Q: The target is a RidA family protein from Actinomadura: MRVTFGNPETVPPPPRPVYSHTALVTAGPLLFVSGQVALDENGNIDAPGDMARQTEVTFGYIEKILAAHGAGFADVVKVQTFLTDMDLLPEYAEARKPFLKDNRPVSTAVEVSRLFHPDALLEVELVAVPGS

The starting minibinder is: SEWLAEYRRRYQRARRAAEIVARFFRGEDYSEYSARAAALLFALYDALRDLYREIAYNGSDSDSDAQDRFDDIWREFRRIRNLLFR

Folding the sequences together gives this model.
């Protein structure tokens, strides 16, 4: 087993069982996925106010990138999420759930002033361990 | 007006967040810690709903106490919400 998720008892546990405090990786490979944004082939966001739709498109791109390396969302050990509106975090979490299913990677979500496209509500980067 | 629209937006965001928490609790394992946080979030949502209804009913004549209480509860609601969805 190349990845062990953990919640050390020396700190309060995650409030919900949807992420882990630690992911200990003892062997690679490590796959780093650049931040994905719900841009279409023309560089546009077709659902400017729709967090659920942008999350679906973003995670759809991630799914294809992972698959190109023989990986899936079960191999993801870390997710970092940049939102432009933290009040939409619950909608993001709900729309993300079908992709991550029972996986509990380490996770950070923060609000930023803006992303490189003015209509982007989120950008997601992650790390996976293919074959884990 | 823009100020009332902002209270409406926050109320609607709180309602949607509470609905999502309710669905997650029905379909997921959770700790006592998660259950306490969810219970607090629902109580805060109930207070926001009642305060929004008072603010919306009175419009520009609304009591500044109701708006101040809404703002305080909204701040705490966001804190608990963020703990639950991080």
């Amino acid at each position: 087993m190349r990845v062990t998720f953990g919640n050390p008892e020396t700190v309060p546990p995650p409030p919900r069982p949807v992420y882990s405090h630690t992911a200990l990786v003892t062997a690679g490979p490590l796959l780093f996925v650049s931040g994905q944004v719900a841009l279409d082939e023309n560089g546009n966001i077709d659902a400017p106010g729709d967090m659920a739709r942008q999350t679906e498109v973003t995670f759809g791109y991630i799914e294809k990138i992972l698959a190109a390396h023989g990986a899936g969302f079960a191999d993801v050990v870390k997710v970092q999420t940049f939102l432009t509106d933290m009040d939409l975090l619950p909608e993001y979490a709900e729309a993300r759930k079908p992709f991550l299913k029972d996986n509990r990677p380490v996770s950070t979500a923060v609000e930023v002033s803006r992303l490189f496209h003015p209509d982007a509500l989120l950008e997601v980067e992650l790390v996976a361990v293919p074959g884990s | 007006s823009e100020w009332l629209a902002e209270y409406r937006r926050r109320y609607q965001r709180a309602r949607r967040a509470a609905e999502i928490v309710a669905r997650f609790f029905r379909g997921e394992d959770y700790s006592e810690y998660s259950a306490r946080a969810a219970a607090l979030l629902f109580a805060l949502y109930d207070a926001l709903r009642d305060l929004y209804r008072e603010i919306a009913y009175n419009g520009s004549d609304s009591d500044s106490d109701a708006q101040d209480r809404f703002d305080d509860i909204w701040r705490e609601f966001r804190r608990i919400r963020n703990l639950l969805f991080r």

A: All structures and binding effects here are computed, not measured.

Q: How does the binder mutant E28K, R78V, F85W compare with the starting design?

A: It is predicted to fall far short. Loop residue E28 had salt bridges to target R16 and K97, which lysine would likely repel. In helix 3, R78 grazed target D87, and F85 rested on target L89, P90 and A93, where tryptophan may be too bulky. No reliable pose emerges to separate these effects.

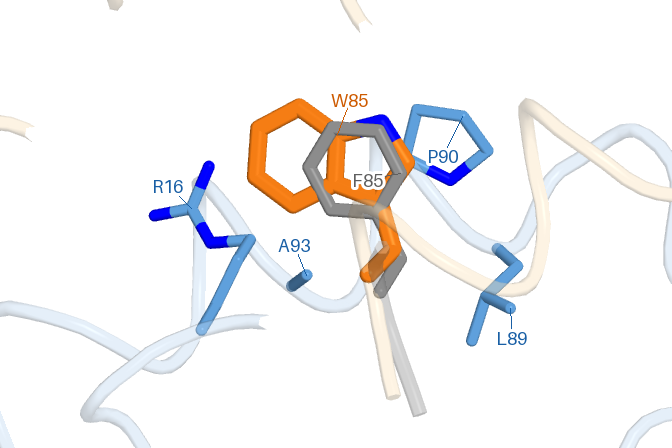
F85W near target R16, L89, P90 and A93, with the old side chain gray, the new orange and the target blue. In every panel, a dashed line is a polar contact in that particular model; the text counts only contacts that most of the models share.

Q: What happens with N82F and L83I?

A: Predicted binding decreases. In helix 3, phenylalanine 82 only brushes target L89, while isoleucine 83 keeps leucine's contact with target P15. Binder R81 loses its hydrogen bond to the backbone of target M86, perhaps outweighing binder R86's new contacts with target Y19.

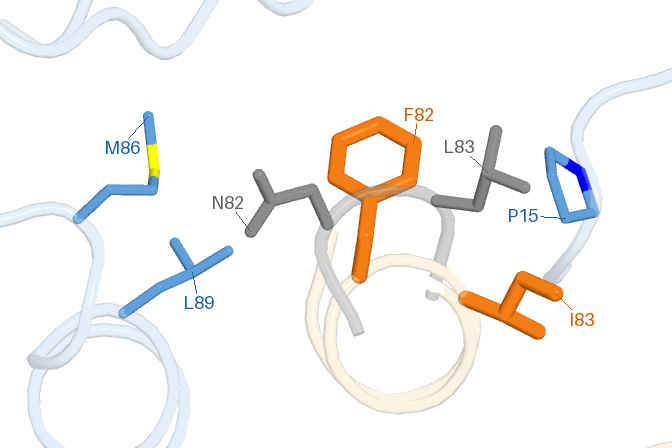
N82F and L83I near target P15, M86 and L89.

Q: Up, down or flat for F24D with W74F?

A: Flat, as modelled. In helix 1, F24 lay against target R16, A93, E94 and K97; aspartate pairs with K97 but sits near the like-charged E94. The smaller ring at 74 nearly leaves target D87, while binder R78 gains a salt bridge there. Gains and losses may cancel.

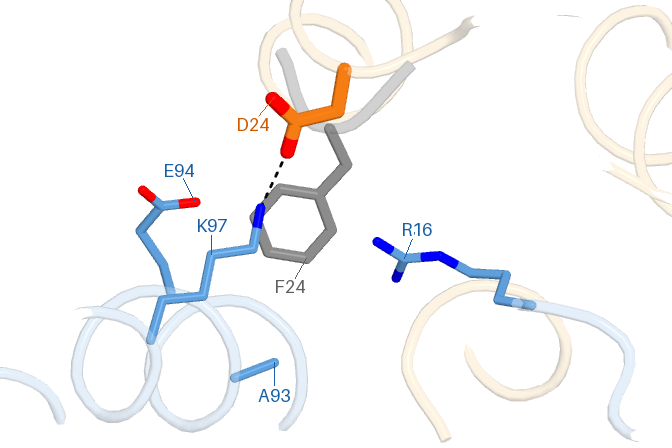
F24D near target R16, A93, E94 and K97.

Q: Will R13K, R16K and F24Y let the binder engage more strongly?

A: No, about as strongly in the prediction. In helix 1, lysine 13 keeps the salt bridges to target D85 and D87, while lysine 16 touches target E91 but loses that bridge. Tyrosine keeps phenylalanine's contacts and adds a hydrogen bond to the backbone of target A93. The chemistry changes little.

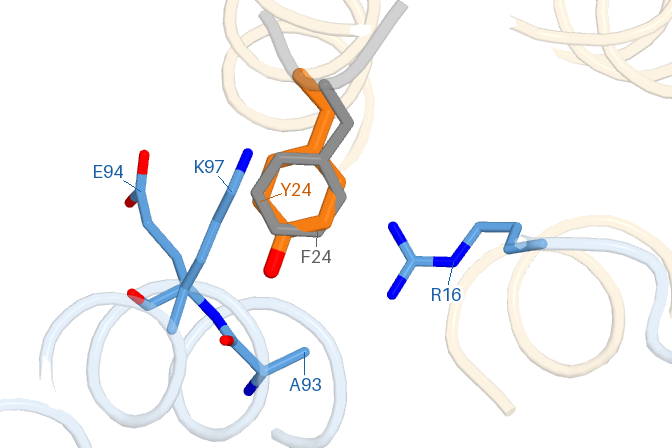
F24Y near target R16, A93, E94 and K97.

Q: Is I20W with F24T an upgrade?

A: No, it's a large predicted downgrade, with no dependable pose. Binder I20 nestled against target P90, E91 and E94, where tryptophan may not fit, and threonine removes the neighboring ring at 24.

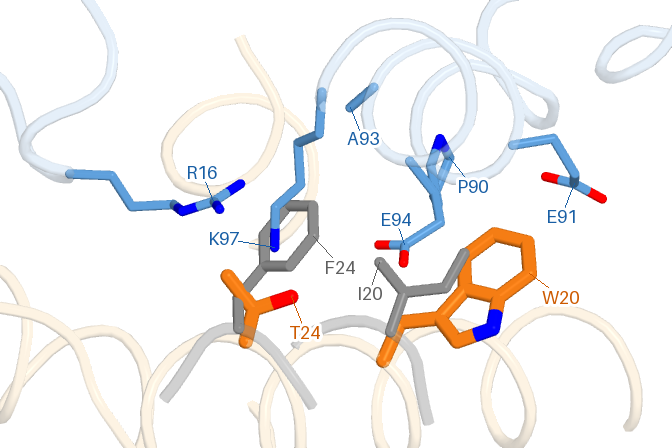
I20W and F24T near target R16, P90, E94 and K97.

Q: How does Y33D with D46R compare with the running best?

A: It is predicted to outperform it, and both helix 2 swaps carry forward. Binder 33 gives up its contact with target P15, and neither new residue steadily touches the target. Elsewhere, binder N82 settles against target L89, and binder R86 packs against and hydrogen-bonds to target Y19. The benefit seems indirect.

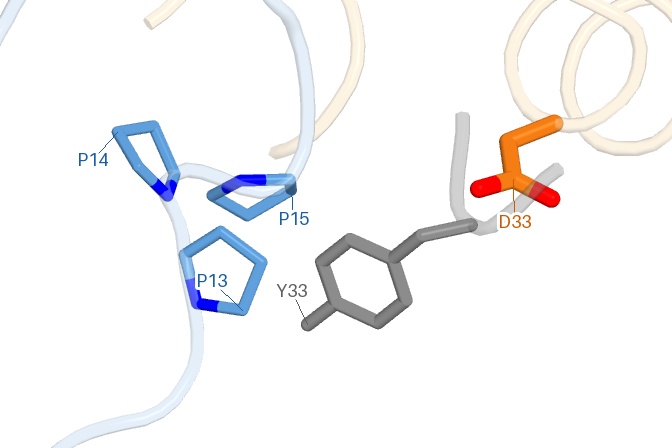
Y33D near target P13, P14 and P15.

Q: What do N82D and R86Q do to binding?

A: It is expected to decrease. Aspartate 82 loosens the contact with target L89, and glutamine at the binder's tail loses arginine's hold on target Y19. A charge beside leucine and a shorter reach could each contribute.

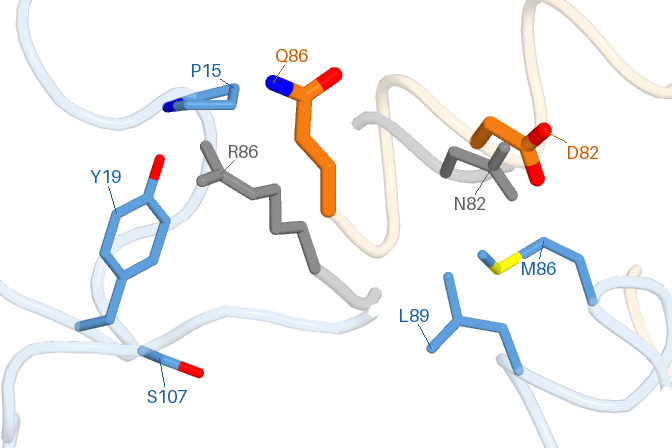
N82D and R86Q near target Y19, M86 and L89.

Q: Up, down or flat for R9M with R78E?

A: Sharply down, as computed. Methionine in helix 1 drops R9's salt bridge to target D87, and glutamate 78 puts a negative charge beside that same aspartate. This patch seems to favor positive partners.

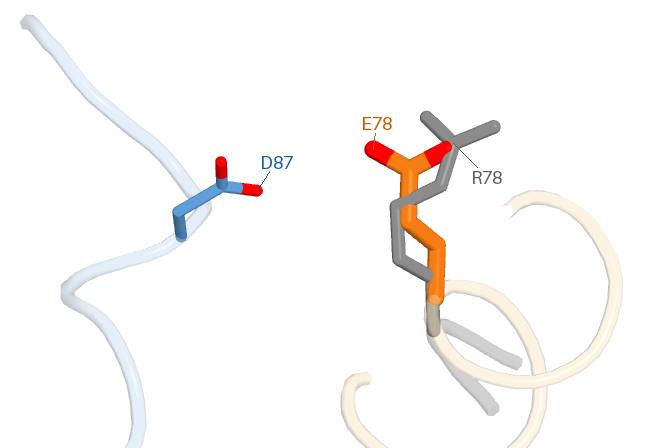
R78E near target D87.

Q: Will R23L with F24I strengthen binding?

A: No, it is predicted to weaken. Leucine loses R23's salt bridge to target E94, although binder R16 picks one up. Isoleucine gives up F24's packing on target A93, E94 and K97. Either loss could matter.

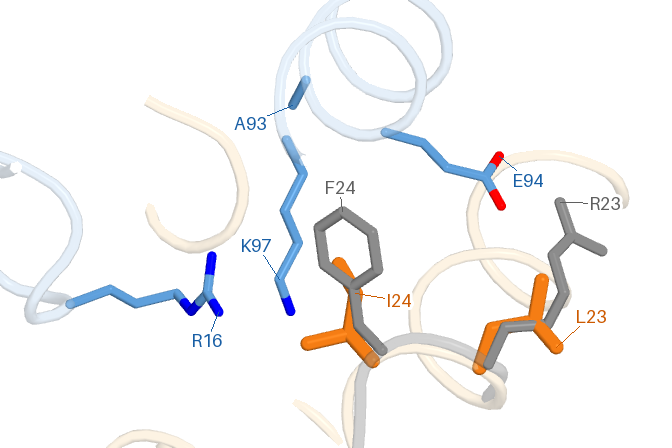
R23L and F24I near target R16, A93, E94 and K97.

Q: Is R13N with R86Q an upgrade?

A: No, it's a modelled downgrade. Asparagine trades R13's salt bridge to target D85 and packing on D87 and L88 for a hydrogen bond to D87's backbone. Glutamine still touches target Y19 but loses the hydrogen bond. Both shorter, neutral side chains seem to grip less well.

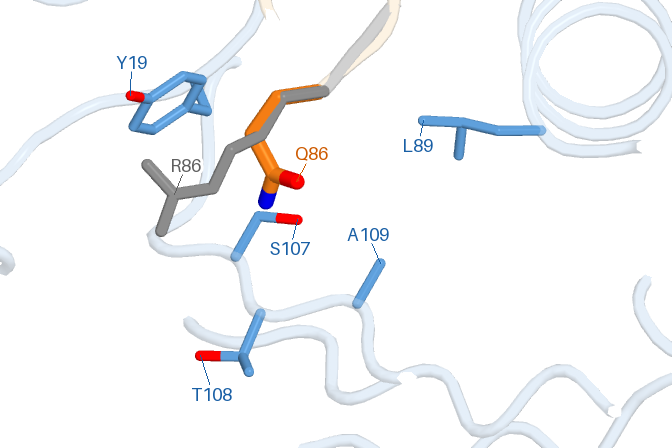
R86Q near target Y19, L89 and S107.

Q: How does the A17W, F25N, L84D mutant compare?

A: It falls far short in the prediction, with no trustworthy pose. Small A17 in helix 1 sat against target P90, probably leaving little room for tryptophan. Binder F25 and L84 both leaned on target R16, and polar replacements may undo that packing.

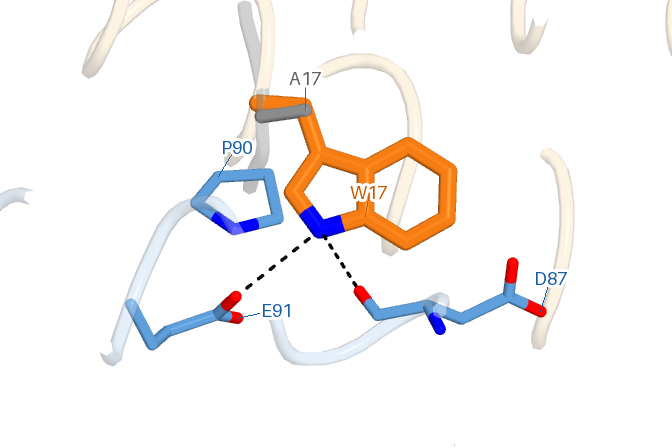
A17W near target D87, P90 and E91.

Q: What happens with N82I and L83K?

A: Predicted binding drops steeply, and the pose is uncertain. Binder N82 touched target L89, and binder L83 touched target P15. Branched isoleucine may fit poorly, and lysine puts a charge at a nonpolar contact.

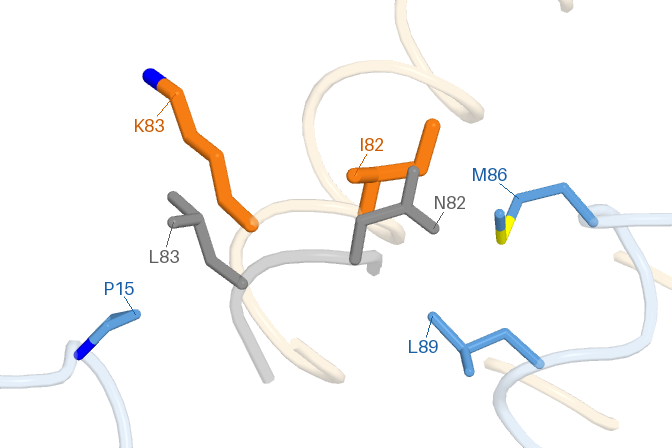
N82I and L83K near target P15, M86 and L89.

Q: Up, down or flat for F24I, Y30M and S34G?

A: Up, as modelled, and all three carry forward. Isoleucine keeps contact with target E94 and K97 but not A93. Loop methionine 30 reaches target R16, where tyrosine had no steady contact, and glycine 34 grazes target P15 instead of R16. Binder E28 gains a salt bridge to target R16 and packs against P17, while binder S31 forms a backbone hydrogen bond with target P15. A better-seated loop may explain the gain, but no swap is isolated.

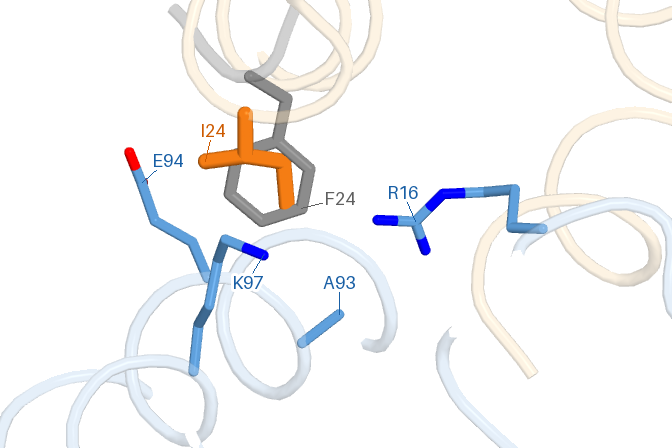
F24I near target R16, A93, E94 and K97.

Q: Will R9E with F85I make the binder engage more strongly?

A: No, far less strongly by prediction. Glutamate forfeits the salt bridge to target D87. Isoleucine keeps contact with target L89 and P90 and gains a backbone hydrogen bond to target R16, but no longer reaches A93. Both the lost charge and the lost ring may count.

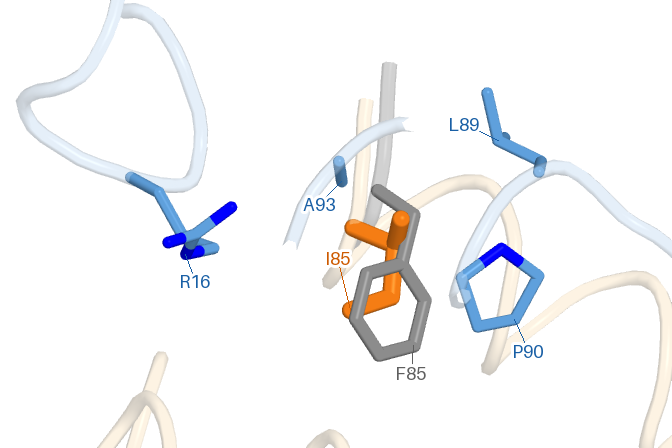
F85I near target R16, L89, P90 and A93.

Q: Is G27E with D33Y an upgrade?

A: No, it's a predicted downgrade. Loop position 27 has no steady target contact either way. The restored tyrosine touches target P12 and P15, but binder A17, I20 and I24 lose contacts with target P90, E91 and E94, respectively. Helix 1 may be shifted.

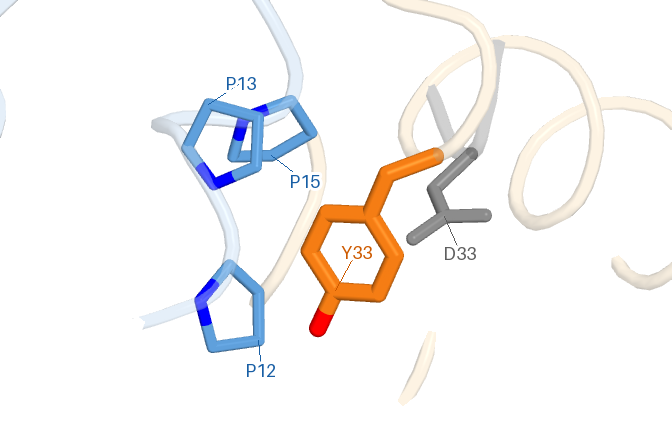
D33Y near target P12, P13 and P15.

Q: How does V21M, D61E, R86Q compare with the running best?

A: It matches it closely in the prediction. Methionine in helix 1 just brushes target R16, and loop position 61 stays off the interface. This time glutamine keeps both packing and hydrogen bonding with target Y19, trading a bond to target S107 for a backbone bond to target R96. That may be why it is tolerated.

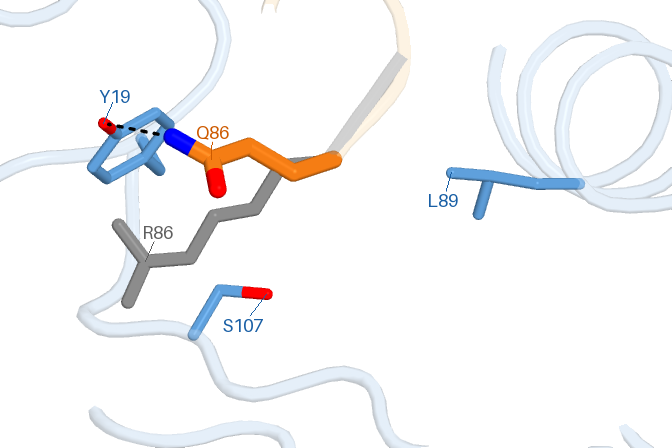
R86Q near target Y19, L89 and S107.

Q: Which design is best overall?

A: The one carrying F24I, Y30M, Y33D, S34G and D46R, predicted to bind far better than the start, with a confidently modelled interface: SEWLAEYRRRYQRARRAAEIVARIFRGEDMSEDGARAAALLFALYRALRDLYREIAYNGSDSDSDAQDRFDDIWREFRRIRNLLFR

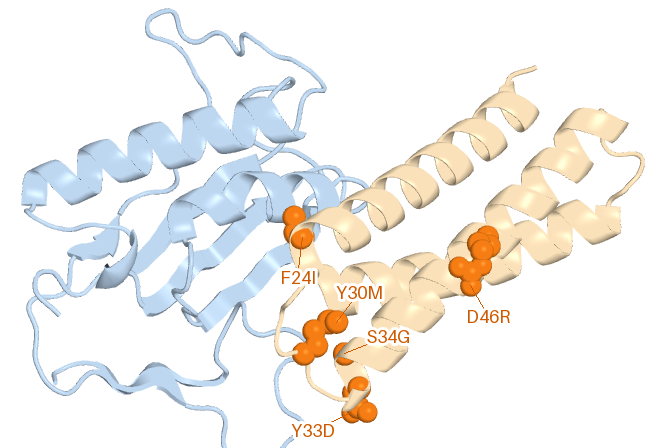
The final complex, with the target pale blue, the binder pale orange and the changed side chains as orange spheres.

Q: What does this target want from a binder?

A: The predictions favor positive side chains at binder 9, 13, 16, 23 and 81, facing target D85, D87, E91 and E94, and an acidic E28 facing target R16 and K97. They favor small A17, medium-sized I20 and aromatic F85 around target P90, with nonpolar F25, M30, L83 and L84 against target P15 and R16. At the binder's end, they favor keeping N82 by target L89 and a residue at 86 that hydrogen-bonds to target Y19. Binder 24 tolerates varied side chains, depending on the accompanying swaps.

They disfavor acids near target D87, losing binder R9, tryptophan at 17, 20 or 85, charges at 82 to 84, and tyrosine at 33. Since every mutant combines swaps, each of these preferences is an inference.